The target was an AraC family transcriptional regulator from Cupriavidus.

Target sequence: MAVAMRQIVLDDPAVQSAGLSDPRLARALVALHEAPGEPWDLPRMAARAGMSRSAFAASFRRIVGQPPADYLTDWRLTLAQAQLRLGRPVKSVALELGYANASALSRAFTARMGQSPRQWLEREEGENAGEEAGKLVPADAAAGLLPSPACGRGAGGEGRSV

Starting nanobody (binder) sequence, numbered sequentially: QVQLQESGGGLVQAGGSLRLSCAASRSLDSNFMLNWYRQPPGMQRELVATILFLDYTEYADSVKGRFTISRDRARNTVYLQMNSLKPEDTGVYYCNAEERQSGTLGYKNYWGQGTQVTVSS

Here is the predicted structure of the unmutated complex.
Amino acid sequence: MAVAMRQIVLDDPAVQSAGLSDPRLARALVALHEAPGEPWDLPRMAARAGMSRSAFAASFRRIVGQPPADYLTDWRLTLAQAQLRLGRPVKSVALELGYANASALSRAFTARMGQSPRQWLEREEGENAGEEAGKLVPADAAAGLLPSPACGRGAGGEGRSV
Amino acid sequence: QVQLQESGGGLVQAGGSLRLSCAASRSLDSNFMLNWYRQPPGMQRELVATILFLDYTEYADSVKGRFTISRDRARNTVYLQMNSLKPEDTGVYYCNAEERQSGTLGYKNYWGQGTQVTVSS
């Protein structure tokens, strides 16, 4: 746990900010990251930090830069992307990450990603099946130019595509 | 902008081990997720292992327990330790880094050139 707390602080800007500013927020952030499938709400998050709900929400927004619920959603959807890429069924991913069902995950995913999990995966598969995988341009020659079909690599999602 | 270079691929007998390395041209701080993909012969590229934020790791079921992804922050290097290799692990292995874009779940992607791993029976 102590080693994990140091790594978390070093590796996540939100956790780093919380760890430097308020260790109580760091405790809550670690809990959210380690147990994303728990039925979190504002009271439960605040209790984990040992803070009142209003103090927690205000401090979290000030230090982390977004509301606690949005932060948790972003983490859950980051995990969802990884698990979906690994071939896990949408229904299983949804339940593991604390969504009531596949439709609930799909709505949250679409709201934040701009496409459904299936649309997103189809774009990922297109990128991974394309001739570019078998005839890749060297990374240094393609730097800053290669488009991506994934969330950060999709046709509309990759910042390196000019 | 990040440039990635893989090394450590080669020919190895089933049951053997290889360690792949991916050197990055600059520091990969907490805004990056780090991945290894592979492309088996005649198949599409597939995710093998990932380091997400907070060093949270995930693995494809086919490699879980045999492969380990890790990183050395001081050397800007990502590793894939591959043990108990099987012929089905044969393929081109690609290093990939995904840089978080502020205020979105969008990521900028950087890819290496790939390194060939061939596992003979």
């Amino acid at each position: 746990m102590a080693v994990a707390m140091r790594q978390i602080v070093l590796d996540d800007p939100a956790v780093q900010s919380a760890g430097l500013s308020d260790p109580r927020l760091a405790r809550a952030l670690v809990a959210l990251h380690e147990a994303p499938g728990e039925p979190w709400d504002l009271p439960r998050m605040a209790a984990r930090a040992g803070m009142s709900r209003s103090a927690f929400a205000a401090s979290f927004r000030r230090i982390v830069g977004q509301p606690p619920a949005d932060y948790l959603t972003d983490w859950r959807l980051t995990l969802a992307q990884a698990q979906l890429r690994l071939g896990r069924p949408v229904k299983s991913v949804a339940l593991e990450l604390g969504y009531a069902n596949a439709s609930a995950l799909s709505r949250a995913f679409t709201a934040r990603m701009g496409q459904s999990p299936r649309q997103w995966l189809e774009r990922e598969e297109g990128e991974n099946a394309g001739e570019e995988a078998g005839k890749l341009v060297p990374a240094d020659a393609a730097a800053g130019l290669l488009p991506s079909p994934a969330c950060g690599r999709g046709a509309g999602g990759e910042g390196r595509s000019v | 902008q990040v440039q990635l270079q893989e090394s450590g691929g080669g020919l190895v007998q089933a049951g053997g081990s290889l360690r792949l390395s991916c050197a990055a041209s600059r520091s990969l701080d907490s805004n990056f997720m780090l991945n290894w993909y592979r492309q088996p012969p005649g198949m599409q590229r597939e995710l093998v292992a990932t380091i997400l934020f907070l060093d949270y790791t995930e693995y494809a079921d086919s490699v879980k327990g045999r492969f380990t992804i890790s990183r050395d922050r001081a050397r800007n290097t990502v590793y894939l330790q591959m043990n108990s290799l099987k012929p089905e692990d044969t393929g081109v292995y690609y290093c990939n880094a995904e840089e978080r874009q502020s205020g979105t779940l969008g990521y900028k992607n950087y890819w290496g050139q790939g390194t060939q791993v061939t596992v003979s029976s």

All structures and effects on binding described here were computed rather than measured, and they may be in error.

The first mutant combined Y107W and N109L in the binder's CDR3, and its predicted affinity was much lower than that of the starting design, which served as the reference. Y107 had made only marginal contact with target T78 and Q81, and N109 with target R160. The mutant could not be placed reliably on the target, and such faint original contacts did not explain the loss.

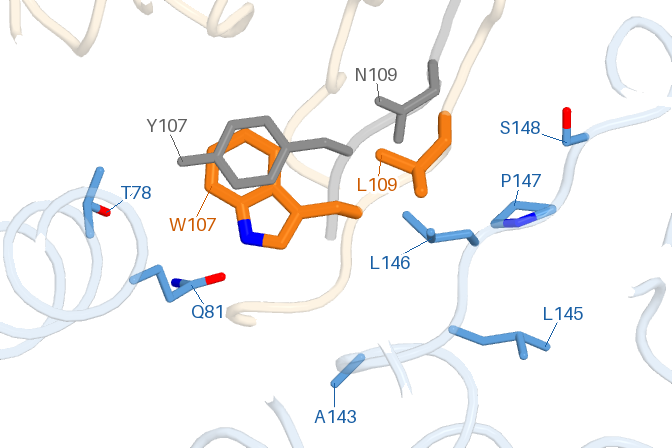
Y107W and N109L near target T78, Q81 and L145, with old side chains in gray, new ones in orange and target residues in blue, as in all close-ups. In every panel, a dashed line is a polar contact in that particular model; the text goes by what most predictions agree on, which may be fewer bonds.

The CDR2 changes L52R and L54Y were together computed to be strongly unfavorable. In the reference, L52 lay against target L79 and A82, and L54 against target I8, D12 and H33. No dependable pose emerged for the mutant. A charge on the first, nonpolar patch or a bulky ring on the second could each have been responsible.

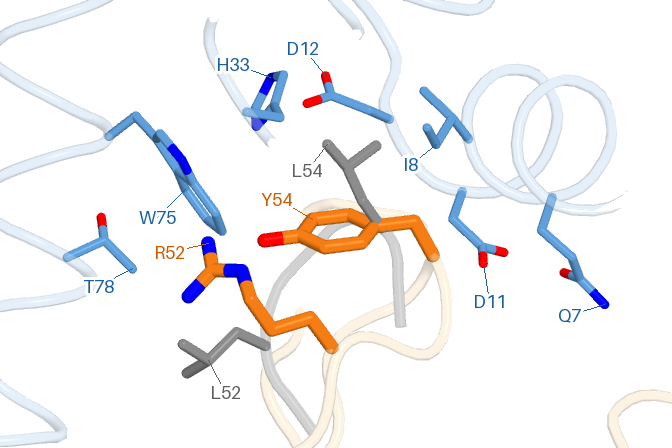
L52R and L54Y laid onto the reference pose, with target I8, D12, H33 and W75.

With N31Q in CDR1 and N109Y in CDR3, the modelled interaction became weaker. N31 had grazed target P13, whereas Q31 found no lasting partner. Y109 exchanged a slight contact with target R160 for a hydrogen bond to target R85. However, the binder moved, and its framework residues Q44 and R45 lost, respectively, packing on target A129 and hydrogen bonds to target N128. These losses may have outweighed the new bond.

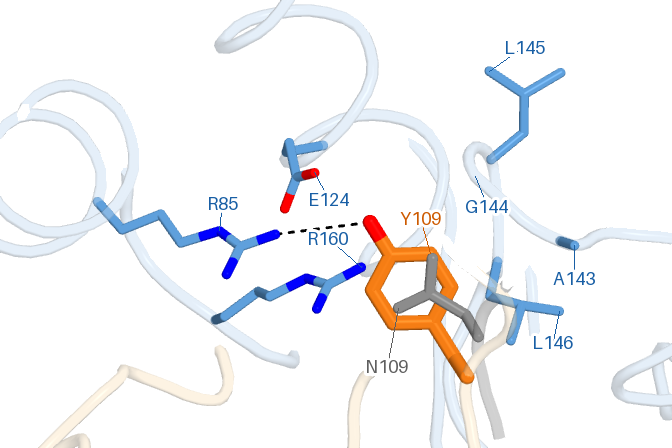
N109Y with target R85, E124 and R160.

The mutant carrying M33F in CDR1 and Y56R in CDR2 was superior by the score. F33 packed against target T78, which methionine had scarcely reached. R56 retained the tyrosine's contact with target W75 and added packing on L79, a hydrogen bond to the H33 backbone and a salt bridge with E96, all on the target. Arginine plausibly suited this site because its aliphatic stem can rest on nonpolar residues while its tip reaches polar ones.

The pose also shifted. Binder F53 traded target T78 for H33, binder R100 gained a hydrogen bond to target Q81 while approaching the like-charged R85, and binder R45 lost its hydrogen bonds to target N128. The benefit could not be assigned to either change alone, and both were carried forward in the new reference.

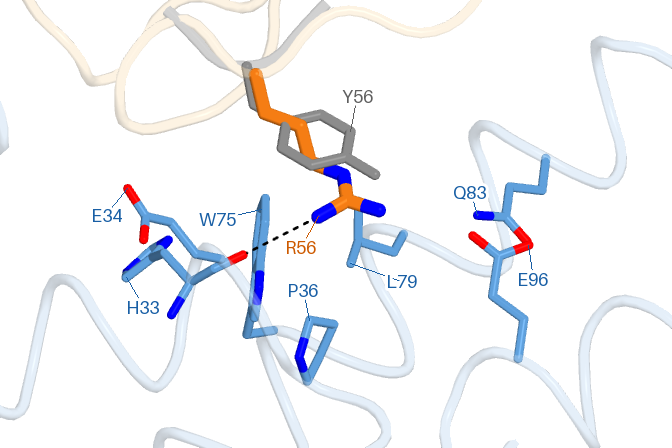
Y56R with target H33, W75, L79 and E96.

Introducing L54I in CDR2 and R100L in CDR3 gave a far lower predicted affinity. I54 touched target I8 and H33, as leucine had, but L100 could not replace the arginine's hydrogen bond to target Q81 and made no stable contact. In the altered pose, binder L52 gained packing on target L79, while binder Y107 lost a hydrogen bond to target E124. The contacts pointed toward position 100, although this pair did not isolate it.

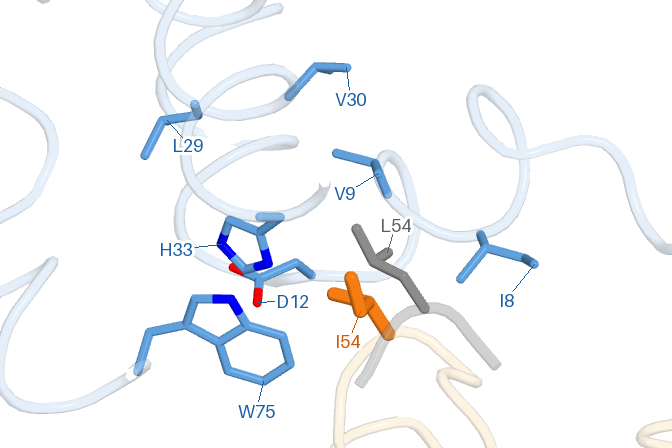
L54I with target I8, D12, H33 and W75.

F53R, in CDR2, was predicted to be highly deleterious. The phenylalanine had packed against target H33 and W75, and with arginine in its place no reliable complex was obtained. These two target rings probably favored a nonpolar neighbor over a charged group that is costly to remove from water.

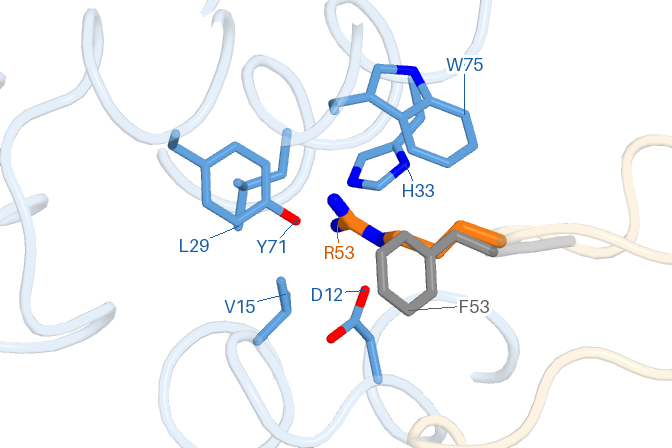
F53R laid onto the reference pose, with target H33, Y71 and W75.

R100L on its own greatly weakened the modelled interaction and left the pose uncertain. The change was therefore sufficient for a large loss without L54I. Although binder R100 sat close to the positive charge of target R85, its hydrogen bond to target Q81 was apparently worth more than any relief from that repulsion.

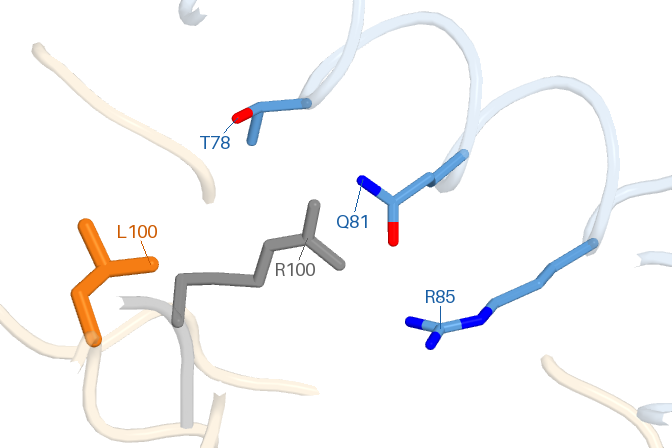
R100L with target T78, Q81 and R85.

The CDR3 mutant L105D was markedly inferior by the score. L105 had nestled among target D74, L77, R112 and M113, whereas the aspartate held no persistent contact. The binder shifted, and a salt bridge gained between its D61 and target R88 did not compensate. Despite the presence of R112, this target site seemed to call for nonpolar bulk, and its D74 may have repelled a carboxylate.

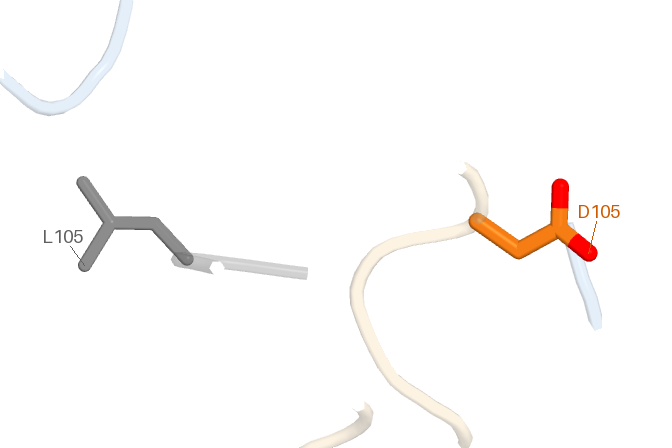
L105D, with the reference binder laid onto the new pose and no target residue close enough to be drawn.

Pairing L52R in CDR2 with Y107L in CDR3 was computed to be very unfavorable. In the current reference, L52 contacted target W75 and A82, and Y107 formed hydrogen bonds with target R85 and E124. Leucine lacks the hydroxyl needed for such bonds, and arginine again brought charge to a nonpolar patch. The mutant had no trustworthy pose, and the two effects could not be separated.

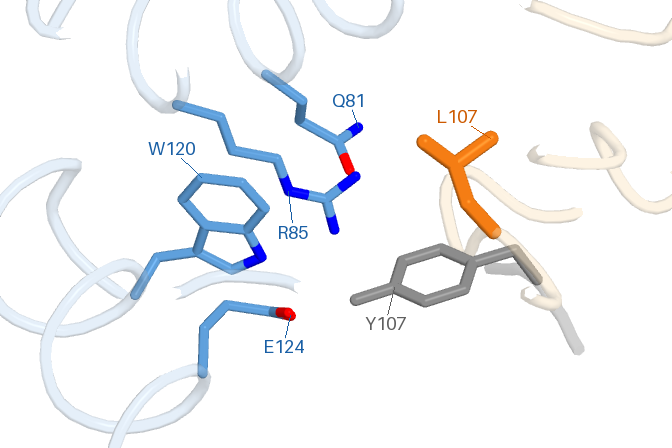
Y107L with target Q81, R85, W120 and E124.

Predicted affinity was lower for the CDR3 pair R100T and Y110W. The short threonine lost the bond to target Q81, and neither aromatic residue at position 110 engaged the target consistently. As the binder moved, its G103 backbone formed hydrogen bonds with target T78 and Q81 and its D61 paired with target R88, but its L105 left target L77, R112 and M113. The new polar contacts apparently did not make up for the lost bond and packing.

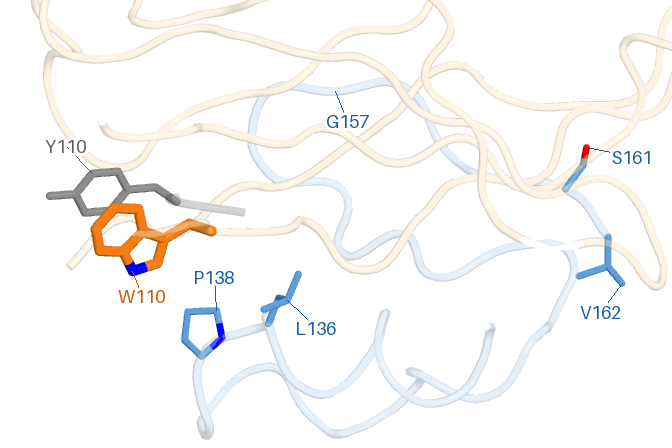
Y110W with target L136, P138 and G157.

E58K in CDR2, together with L105V in CDR3, was predicted to be severely deleterious. Binder E58 lay near the like-charged target E96, so a lysine might have been expected to help, but the mutant yielded no credible pose. Valine may have been too short to fill the site formed by target D74, L77, R112 and M113. The charge reversal could not be judged independently.

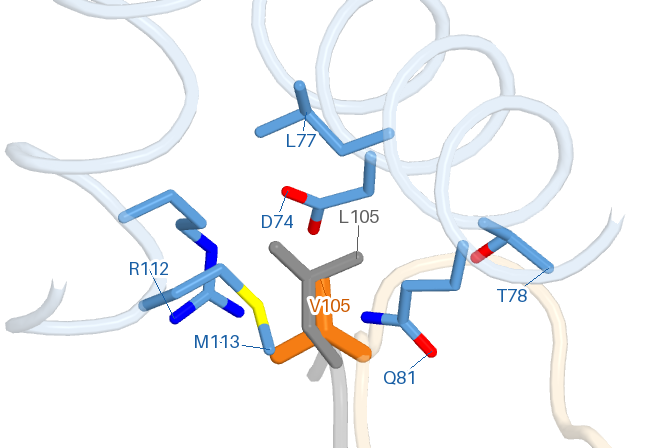
L105V with target D74, L77, R112 and M113.

The modelled interaction was much weaker with F53I in CDR2 and K108I in CDR3. I53 still lay against target H33 and W75, and I108 acquired packing on target D140 and L146, where lysine had had no regular partner. The pose shifted, but the contacts did not account for the outcome. Loss of aromatic packing at position 53 was one possibility, consistent with the F53R result.

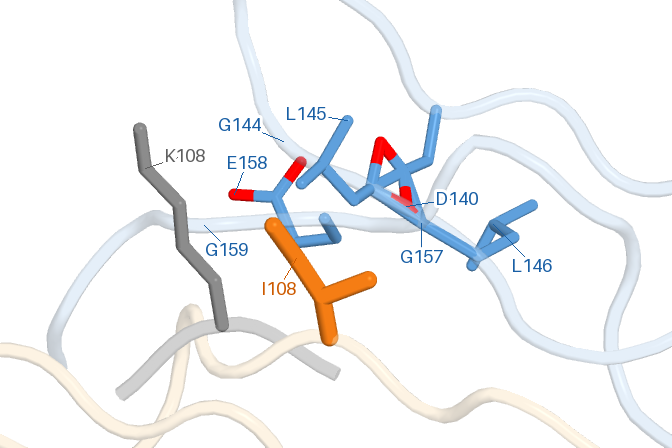
K108I with target D140, L145 and L146.

Y110F, in CDR3, was predicted to be neutral, and the reference was retained. The tyrosine had made no sustained target contact. The phenylalanine packed against target G134, while a shift in pose cost binder R56 its contact with target W75. The hydroxyl at position 110 thus appeared dispensable.

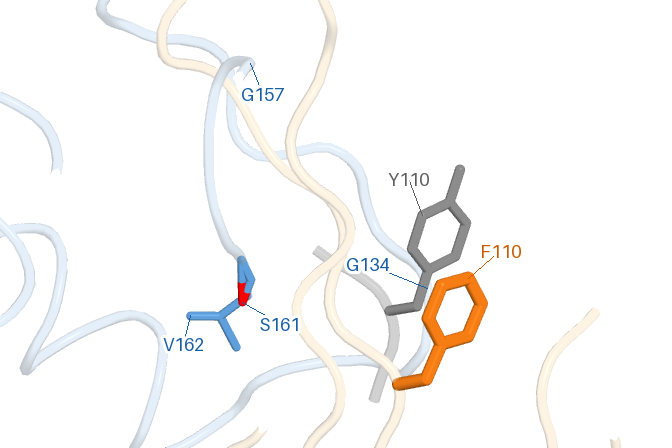
Y110F with target G134, G157 and V162.

A mutant with N31D in CDR1 and N109Y in CDR3 scored as far inferior. Neither residue at position 31 held a target contact, and Y109 merely brushed target V137, as N109 had brushed R160. The rearranged binder gained the salt bridge from its D61 to target R88, but its D55 approached the like-charged target D11, its R100 lost target Q81 and its L105 lost target R112. The penalty therefore seemed to arise indirectly.

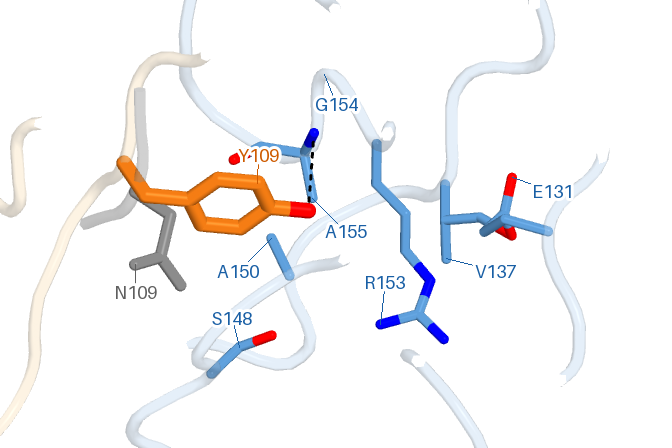
N109Y with target E131, V137 and R153.

The single CDR3 change Y107E was computed to be unfavorable. Glutamate made no stable contact in place of the tyrosine's hydrogen bonds to target R85 and E124. With the pose displaced, binder R100 lost target Q81 and binder L105 lost target L77, although framework R45 and D61 gained bonds to target N128 and R88, respectively. A neutral hydroxyl can both donate and accept hydrogen bonds, which probably suited the oppositely charged target pair better than a carboxylate that E124 would repel.

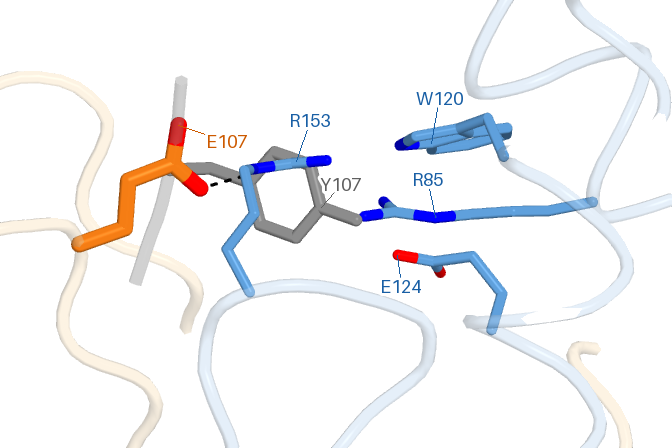
Y107E with target R85, W120 and E124.

For Y59V in CDR2 combined with Y107W in CDR3, predicted affinity was sharply lower. Position 59 stayed at the fringe of target L86, with valine also grazing R88. W107 only skimmed target Q81 and reproduced neither of the tyrosine's hydrogen bonds. Binder D29 and E58 gained packing on target D11 and L86, respectively, but binder R56 left target W75 and L79, and binder R100 left Q81. Aromatic character alone seemed insufficient at position 107, although Y59V may have contributed.

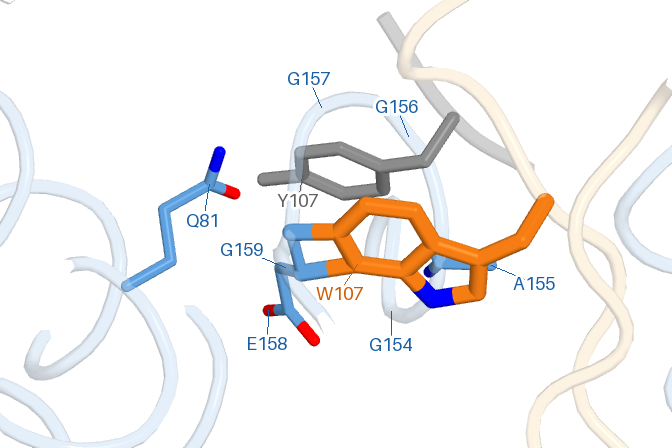
Y107W with target Q81, G154 and G157.

The CDR3 changes R100D and N109D made the modelled interaction far weaker, and no well-defined pose was found. They removed the arginine that bonded to target Q81 and an asparagine that hardly touched target R160. Placing negative charge near target R85 and R160 brought no evident benefit, in keeping with a need for a long hydrogen-bond donor at position 100.

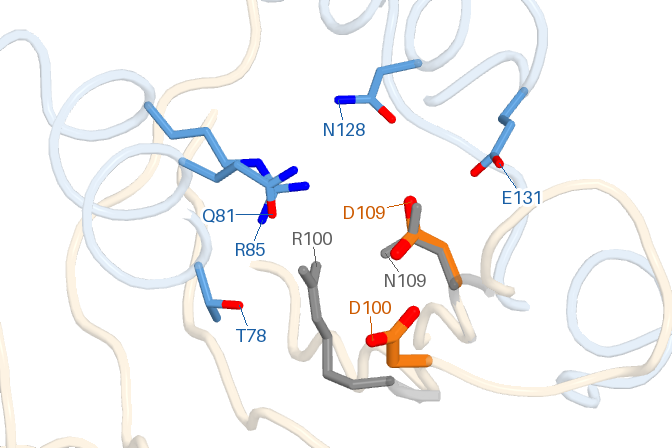
R100D and N109D laid onto the reference pose, with target Q81, R85 and E131.

G106R, in CDR3, was predicted to be beneficial and became the new reference. Glycine had made no consistent contact, and the arginine only lightly touched target A143 and G154, which did little to explain the gain. The pose shifted, however, and CDR1 engaged differently. Binder S30 exchanged packing on target D12 for a backbone hydrogen bond to it, and binder N31 packed against target A14, although binder D29 came near the like-charged D12. Replacing a flexible glycine may have helped indirectly by restraining CDR3.

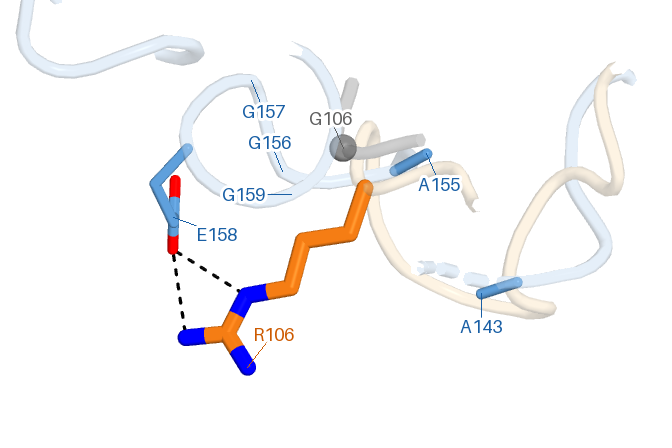
G106R with target A143, G157 and E158.

This last mutant, carrying M33F, Y56R and G106R, was the best design overall. Its predicted affinity was far higher than that of the starting design, and its interface was modelled with confidence.

Final sequence: QVQLQESGGGLVQAGGSLRLSCAASRSLDSNFFLNWYRQPPGMQRELVATILFLDRTEYADSVKGRFTISRDRARNTVYLQMNSLKPEDTGVYYCNAEERQSGTLRYKNYWGQGTQVTVSS

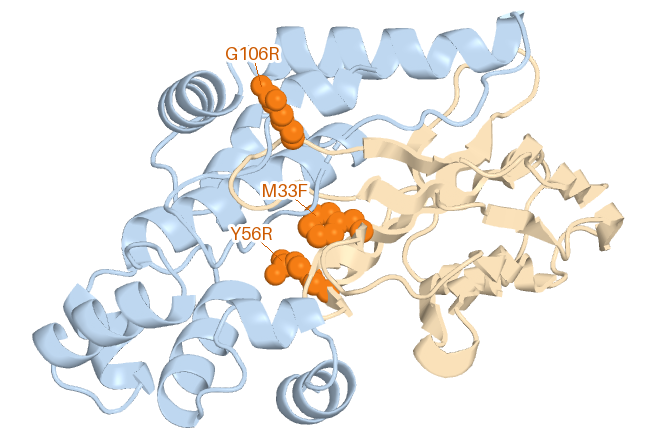
The final complex, with the target in pale blue, the binder in pale orange and the side chains that differ from the start as orange spheres.

Overall, the predictions favored nonpolar coverage of the target's helical surface around H33, W75, T78, L79 and A82. In the binder, this came from phenylalanines at 33 and 53, leucines at 52 and 54, and an arginine at 56 that combined packing with a hydrogen bond to the target H33 backbone. The F33 and R56 changes were tested only together, and positions 52 and 54 only alongside other changes. In CDR3, the predictions favored a long donor, arginine, at 100 for target Q81, a leucine at 105 for target L77, R112 and M113, and a tyrosine at 107 for target R85, W120 and E124. Arginine was preferred to glycine at 106, with little direct contact. Around this core, the final model had salt bridges from binder E58 and D61 to target R88, from binder E98 to target R85 and from binder R45 to target E131, whose individual value was not tested.

The predictions argued against putting charge at the nonpolar binder positions 53 and 105, and probably 52, and against replacing R100 or Y107. They also discouraged changes that relieved an apparent repulsion or added a peripheral contact at the expense of the central packing and hydrogen bonds.